Biochemist: A loop glutamate sits amid the antibody's contacts on this target, the U6 snRNA-associated Sm-like protein LSm6 from Candida glabrata.

The target is: MAEESVSTQFLSNIIGKPVHVKLYSGMLYSGVLESIDGFMNVALSETREHYEHPNNNLLKKYASDVFLRGTQVMYISEA

The starting antibody Fv is: VH: QVQLVQSGAEVKKPGASVKVSCKASGYTITTKRLHWVRQAPGQGLEWMGYILPFAGRTKYNEKFRGKATMTSDTSASTAYMELSSLRSDDTAVYYCARPPSRGSYAAYWGQGTTVTVSS VL: DIVMTQSPSTLSASVGDRVTITCKASQDTFGFTAWYQQKPGKAPKLLISDLDNLVSGVPSRFSGSGSGTEFTLTISSLQPDDFATYFCQQSEYGEWTFGQGTKLEIK

A model of the two together, with the target as the first chain:
């Protein structure tokens, strides 16, 4: 049986907190972690999009929740 | 459809405590932050903090740290806010409020609970 | 801490007027802002989310606009039902700050 590829306990401990989500594309999303599953599919709220680093100029903000496919996600960290 | 129903009005003496309840229906209470907001007579809205019931995580406005305690009972779909060491300036209407399933703002409000502190 | 300042504190207007209420933030809100209407004895009602998103069921005479540091609520043609107190709000990762309120009164 396949196990989840990411510790859901770690990620559950950061639900509701501001996070950075880095994609393999180089895009960085900063927002509140609303939900996550064991495949790193992520829902964020109050989301800001930057290229590579959060100190770069804001590229875009999102009025509604942003969904990021786990296959695109390189890492998630608390902000 | 989401509904938040709060406990009834309370009259308390200085030094007492009060526990306000907020019962949720139409959604699972664990899925979103539940916020508490107070409004003193004739005054504006003041954010007190939130609870995220799924994780048991709370965040308090620093003004209310030590005064307010937010808890939840997920099996009863109910959140609680307890005020300790009541003073006359704790007299206010206390609201529970939450965002919609997608969003960050208070789309849903309880009817408010009036707490009156008088000697 | 971010400070949210509404102006004016009280606004007198007549039915049919166009009114504008302004909120200034001491820090960039990135447009994560909202507007509420409150009538005496009632809970607030959400009107505008995310700077300019009109909430479903809110009359189209209400609109939001502005920037991350200065944003407005506009009522294009004031109706009798619109005399109330209005609050702006910002959200910083789920932590809320409200403006002090603007009471809109009949002239």
């Amino acid at each position: 049986m396949a196990e989840e590829s990411v510790s859901t306990q770690f990620l559950s401990n950061i639900i509701g907190k501001p996070v950075h989500v880095k994609l393999y594309s180089g895009m960085l999303y900063s927002g509140v972690l609303e939900s996550i599953d064991g495949f790193m599919n992520v829902a964020l709220s109050e989301t800001r999009e930057h290229y590579e680093h959060p100190n770069n100029n804001l590229l875009k903000k999102y009025a509604s929740d942003v969904f990021l496919r786990g296959t695109q996600v390189m890492y998630i960290s608390e902000a | 459809q989401v509904q938040l129903v709060q406990s009834g009005a309370e009259v308390k003496k200085p030094g007492a405590s009060v526990k306000v309840s907020c019962k949720a229906s139409g959604y699972t209470i664990t899925t979103k932050r539940l916020h508490w907001v107070r409004q003193a007579p004739g005054q504006g809205l003041e954010w007190m903090g939130y609870i995220l019931p799924f994780a048991g995580r709370t965040k308090y406005n620093e003004k209310f740290r030590g005064k307010a305690t937010m808890t939840s009972d997920t099996s009863a779909s109910t959140a609680y806010m307890e005020l300790s060491s009541l003073r006359s300036d704790d007299t206010a209407v206390y609201y529970c409020a939450r965002p919609p399933s997608r969003g960050s703002y208070a789309a849903y409000w309880g009817q408010g609970t009036t707490v009156t502190v008088s000697s | 801490d971010i400070v949210m300042t509404q102006s004016p504190s009280t606004l007198s207007a007549s039915v049919g007027d166009r009114v504008t209420i302004t909120c200034k933030a001491s820090q960039d809100t990135f447009g994560f802002t909202a507007w509420y209407q409150q009538k005496p004895g009632k809970a607030p009602k959400l009107l505008i989310s995310d700077l300019d998103n009109l909430v479903s069921g809110v009359p189209s005479r209400f609109s939001g606009s502005g920037s991350g540091t200065e944003f407005t609520l506009t009522i294009s043609s004031l109706q009798p039902d619109d005399f109330a107190t209005y609050f702006c709000q910002q959200s910083e990762y789920g932590e809320w700050t409200f403006g002090q309120g603007t009471k809109l009164e009949i002239k």

Structural biologist: That is target E46. Every structure and binding outcome here comes from prediction, with nothing measured. HC and LC mark the binder's heavy and light chains, and numbering runs sequentially along each. The parent is the best design so far.

Biochemist: What happens with HC R57→I / LC G94→S?

Structural biologist: HC R57 hydrogen-bonds to the backbone of target N13 and I15 and lies against K17. The LC G94 backbone bonds to target E46. The mutant is a far poorer predicted binder, so the parent stays. No reliable pose emerges, and neither swap can be blamed alone.

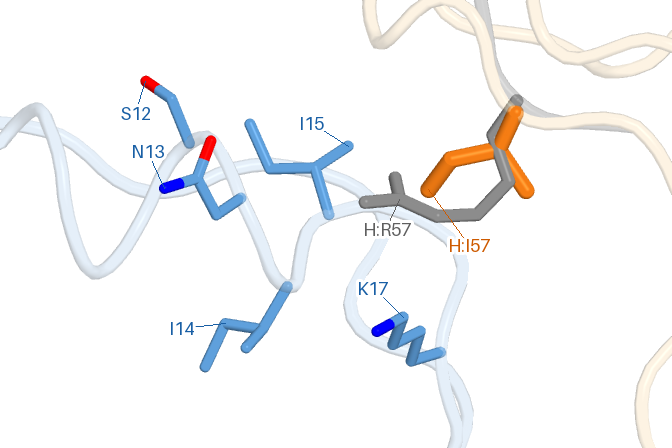
HC R57→I overlaid on the parent's pose near target N13, I15 and K17, with the old side chain gray, the new orange and target residues blue. Throughout, dashed lines are the polar contacts of just the one model drawn; the discussion ignores those that don't recur across predictions.

Biochemist: And HC K32→T / LC S91→N?

Structural biologist: HC K32 forms a salt bridge with target E34, and LC S91 hydrogen-bonds to target E46. This gives a much poorer predicted binder, with no dependable placement. Disturbing either glutamate's partner could be responsible.

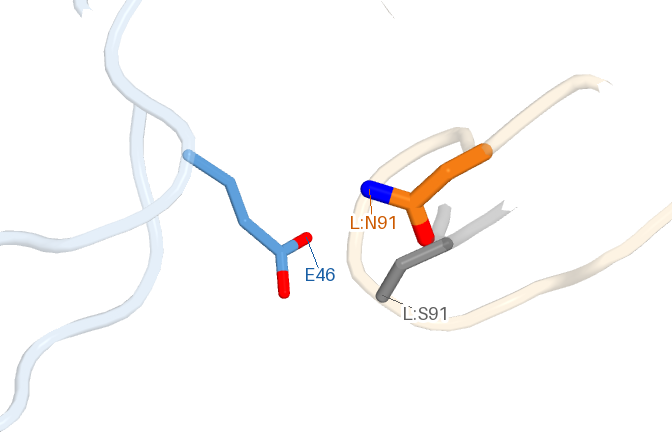
LC S91→N beside target E46.

Biochemist: What about HC G103→R?

Structural biologist: The glycine grazes target D65. Predicted binding is about unchanged, and the swap is left behind. The arginine only brushes target A63 and S64, while HC R102 stops resting on target D65, so the added bulk seems to buy little.

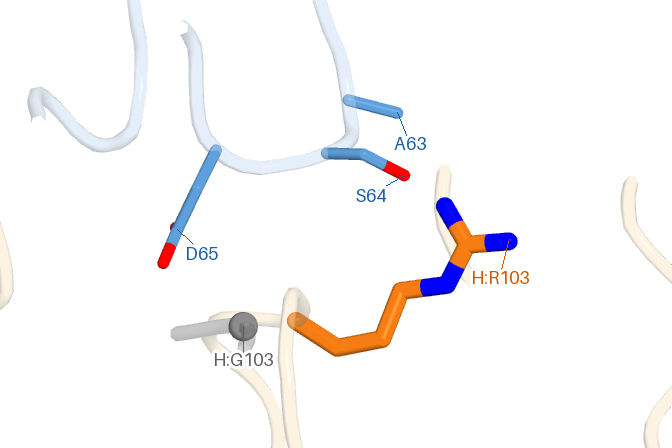
HC G103→R near target A63, S64 and D65.

Biochemist: How does LC S91→R fare?

Structural biologist: It replaces the hydroxyl bonded to target E46, and the result is a far poorer predicted binder, without a trustworthy pose. Arginine complements the charge but may be too large here.

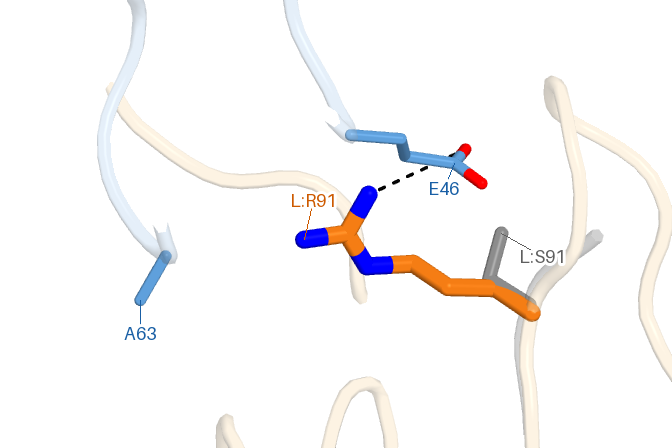
LC S91→R with target E46 and A63.

Biochemist: And HC L52→N?

Structural biologist: The leucine lightly touches target I15 and G16. The mutant is a poorer predicted binder, and its placement is uncertain. Such slight contacts don't explain the loss.

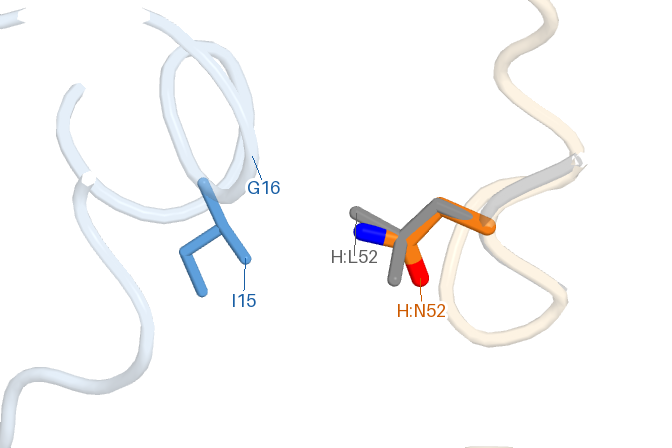
HC L52→N overlaid on the parent's pose near target I15 and G16.

Biochemist: What does LC Y93→H do?

Structural biologist: The tyrosine lies across target P18, G31, V32 and R48, hydrogen-bonding to R48 and, through its backbone, to E46. Histidine makes a poorer predicted binder with no settled pose. Its smaller, more polar ring probably covers that patch less well.

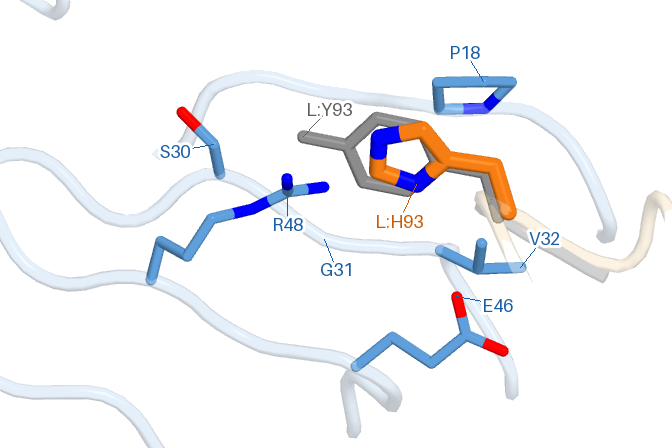
LC Y93→H against target P18, G31, V32 and R48.

Biochemist: How about HC R57→Q?

Structural biologist: The arginine bonds to the target backbone, but sits near the like charge of target K17. The mutant is a comparable predicted binder, so arginine stays. Glutamine lies against K17 and hydrogen-bonds to it, and LC F30 gains a backbone bond to target K61, perhaps offsetting the lost bonds.

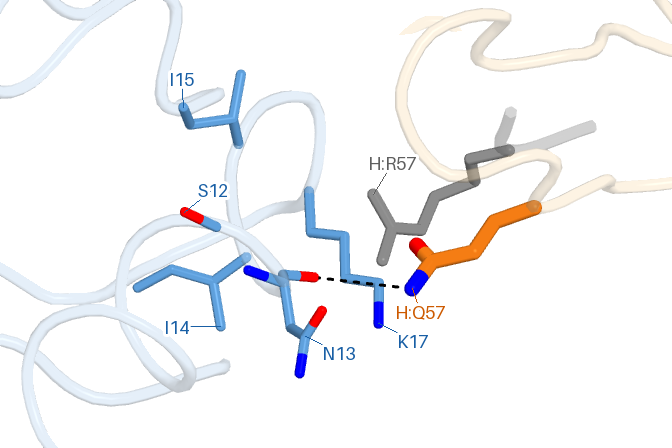
HC R57→Q near target N13, I15 and K17.

Biochemist: And LC S91→T?

Structural biologist: Serine supplies that hydrogen bond to target E46. Predicted binding hardly moves, and the parent stands. Threonine keeps the bond and also presses against the glutamate, suggesting its hydroxyl can substitute in this setting.

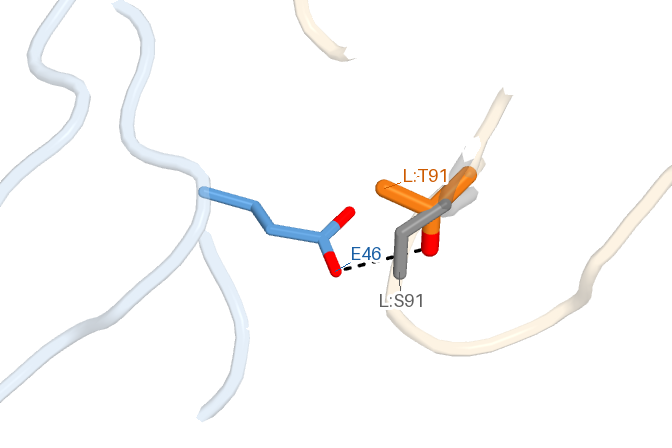
LC S91→T beside target E46.

Biochemist: What comes of HC A55→L / LC F30→D?

Structural biologist: HC A55 has no consistent contact, and LC F30 rests on target L58. This mutant is a better predicted binder and becomes the parent. HC L55 reaches target I15, while LC D30 keeps touching target L58 and forms a salt bridge with R48. LC G31 gains a backbone bond to target K61, though HC R102 loses its bridge to target D65. The hydrophobic contact, the new charge pair or both may help.

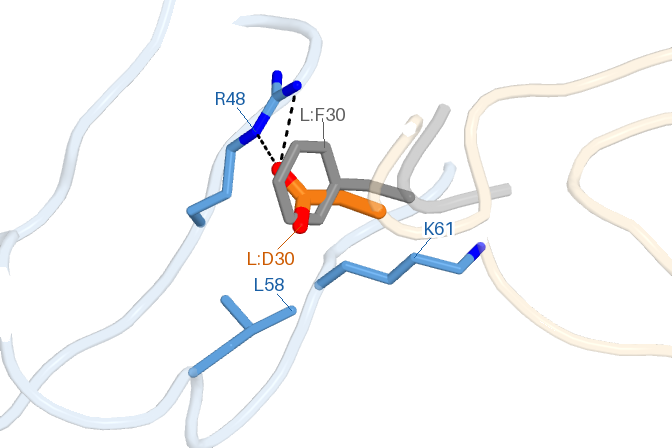
LC F30→D with target R48, L58 and K61.

Biochemist: From there, HC R33→F / HC S101→R?

Structural biologist: HC R33 pairs with target E34 and bonds to the G16 backbone, while HC S101 skims target D65. Together the swaps make a much poorer predicted binder that cannot be placed reliably. Phenylalanine cannot supply those polar bonds, a plausible cause, though the new arginine may contribute.

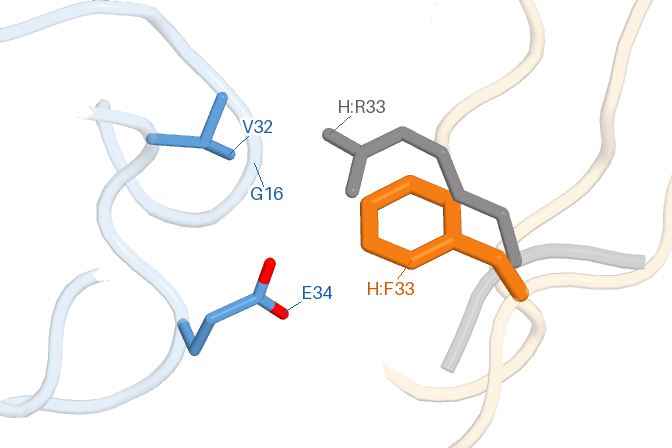
HC R33→F overlaid on the parent's pose near target G16, V32 and E34.

Biochemist: And HC R57→T / LC D30→Y?

Structural biologist: In this parent, HC R57 bonds to the target I15 backbone, and LC D30 meets target R48 and L58. The mutant is a poorer predicted binder. Threonine merely grazes target K17, tyrosine retains only target L58, and LC G31 loses its bond to target K61. The missing polar links probably matter, but the two swaps' effects can't be separated.

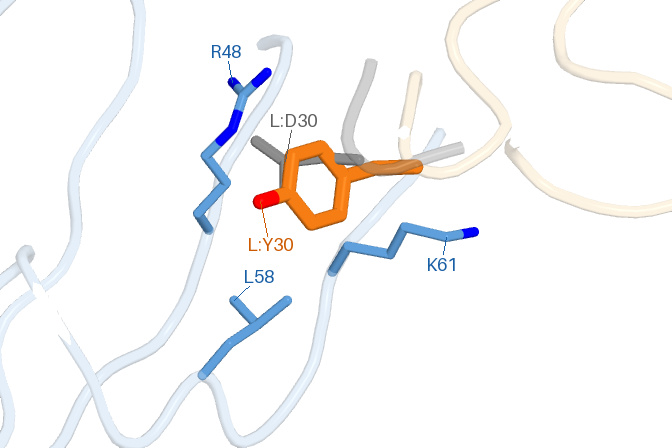
LC D30→Y with target R48, L58 and K61.

Biochemist: What about HC K32→R?

Structural biologist: The lysine now pairs with target D65. Arginine gives a better predicted binder and is carried forward. It lies against target E34 and forms salt bridges with both E34 and D65, probably because its broad guanidinium group can span them.

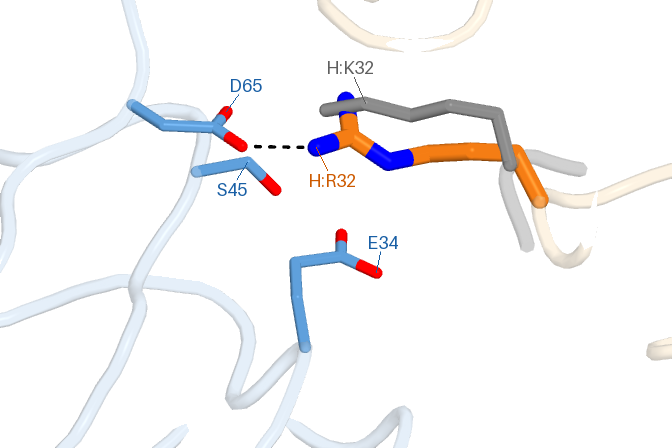
HC K32→R near target E34, S45 and D65.

Biochemist: How does LC V55→Q / LC G94→K do?

Structural biologist: LC V55 makes no lasting contact, and LC G94 has its backbone bond to target E46. This is a far poorer predicted binder. With no credible pose, contacts can't tell us why.

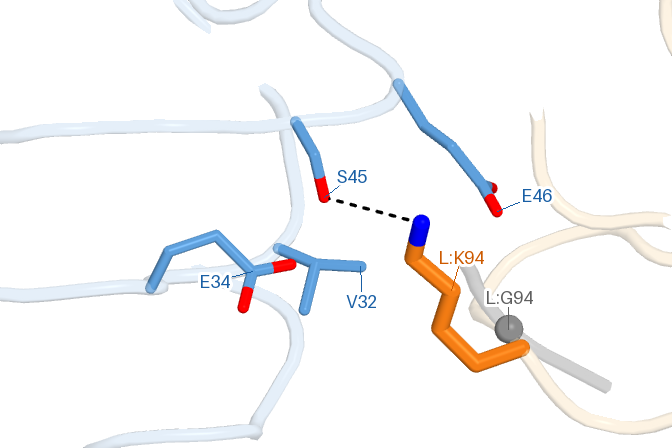
LC G94→K near target V32, E34, S45 and E46.

Biochemist: And HC R32→K / LC Y93→T?

Structural biologist: HC R32 bridges target E34 and D65, and LC Y93 covers the patch around target P18 and V32. The pair yields a much poorer predicted binder, its pose unresolved. Lysine simply restores the previous parent's residue, so losing the aromatic ring is probably the larger problem.

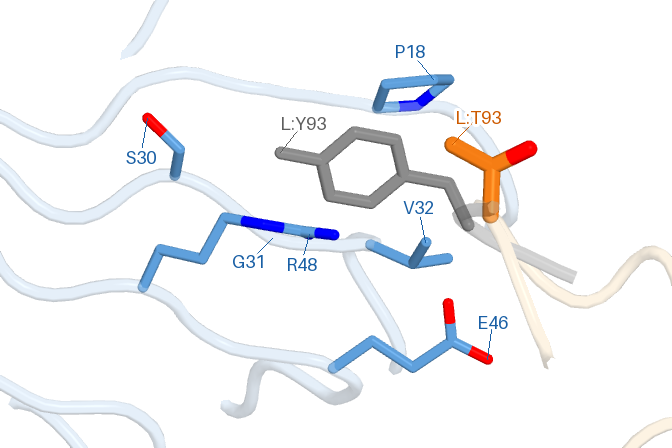
LC Y93→T against target P18, G31, V32 and R48.

Biochemist: What happens with HC R102→G / LC G94→K?

Structural biologist: HC R102 only brushes target D65 by now, and LC G94 offers just its backbone bond to target E46. The mutant is a better predicted binder and takes over as parent. LC K94 keeps that bond, lies along target V32 and E46, and hydrogen-bonds to S45. LC Y93 also reaches target S30, while HC R32 loses its salt bridges. The lysine's contacts may help, but the same swap fares badly alongside LC V55→Q, so it cannot take sole credit.

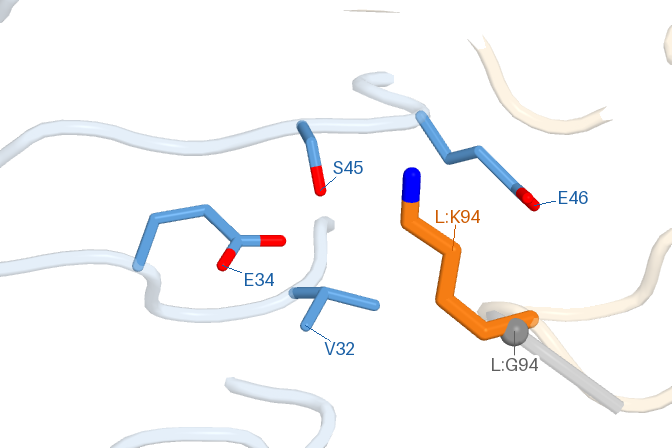
LC G94→K with target V32, E34, S45 and E46.

Biochemist: And HC R57→G?

Structural biologist: The arginine bonds to the target I15 backbone and leans on K17. Without it, the design is a far poorer predicted binder and lacks a convincing pose. Presumably glycine leaves nothing to reach that stretch.

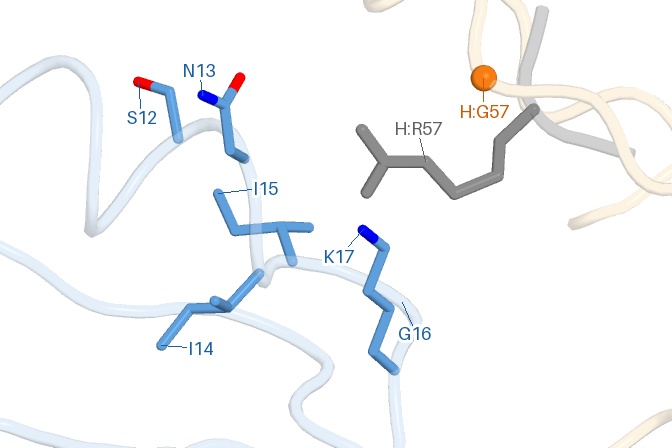
HC R57→G near target I15, G16 and K17.

Biochemist: What does LC S91→T do in this parent?

Structural biologist: Serine still bonds to target E46. This time threonine makes a much poorer predicted binder, with no secure placement. Perhaps LC K94, now against the same glutamate, leaves less room for the extra methyl group.

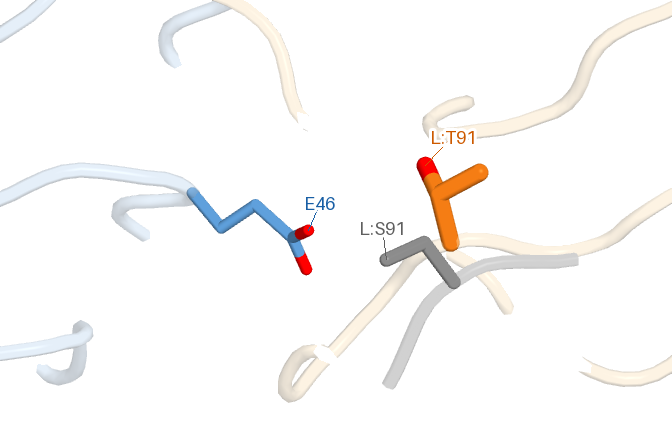
LC S91→T overlaid on the parent's pose beside target E46.

Biochemist: And HC R57→E?

Structural biologist: Again the arginine starts against target I15 and K17. The mutant is a far poorer predicted binder, with no reliable pose. Glutamate might attract target K17, but it cannot donate hydrogen bonds as arginine and glutamine can, which may matter more.

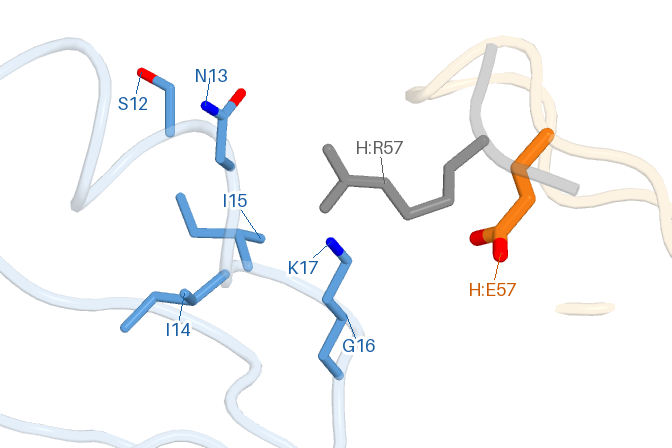
HC R57→E near target I15, G16 and K17.

Biochemist: Which design comes out best overall?

Structural biologist: The one carrying HC K32→R / HC A55→L / HC R102→G / LC F30→D / LC G94→K. It is a far better predicted binder than the start, with a confidently modelled interface.

Its sequence is: VH: QVQLVQSGAEVKKPGASVKVSCKASGYTITTRRLHWVRQAPGQGLEWMGYILPFLGRTKYNEKFRGKATMTSDTSASTAYMELSSLRSDDTAVYYCARPPSGGSYAAYWGQGTTVTVSS VL: DIVMTQSPSTLSASVGDRVTITCKASQDTDGFTAWYQQKPGKAPKLLISDLDNLVSGVPSRFSGSGSGTEFTLTISSLQPDDFATYFCQQSEYKEWTFGQGTKLEIK

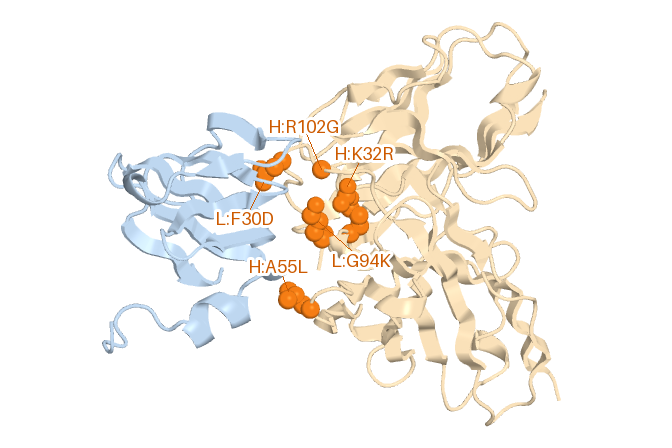
The whole final complex, with the target pale blue, the binder pale orange and side chains that differ from the start as orange spheres.

Biochemist: So what does this target want from a binder?

Structural biologist: The predictions favor surrounding target E46 with hydrogen bonds, from small hydroxyls at LC S91 and HC S104 and from the backbone of LC Y93 and K94. They favor a large aromatic at LC 93 over target P18 and V32, with LC F32 against target E46, R48 and K61. HC R33 supplies a positive partner for target E34, and HC 57 seems to need a long hydrogen-bond donor near target I15 and K17.

A hydrophobic HC 55 by target I15 and an acidic LC 30 by target R48 are favored together, as are LC K94 and HC G102. Arginine at HC 32 helps when introduced, though its salt bridges don't persist.

The predictions argue against enlarging LC S91, shrinking LC Y93, putting asparagine at HC 52, or placing glycine or glutamate at HC 57. Even a conservative swap tolerated in one parent may be costly in another.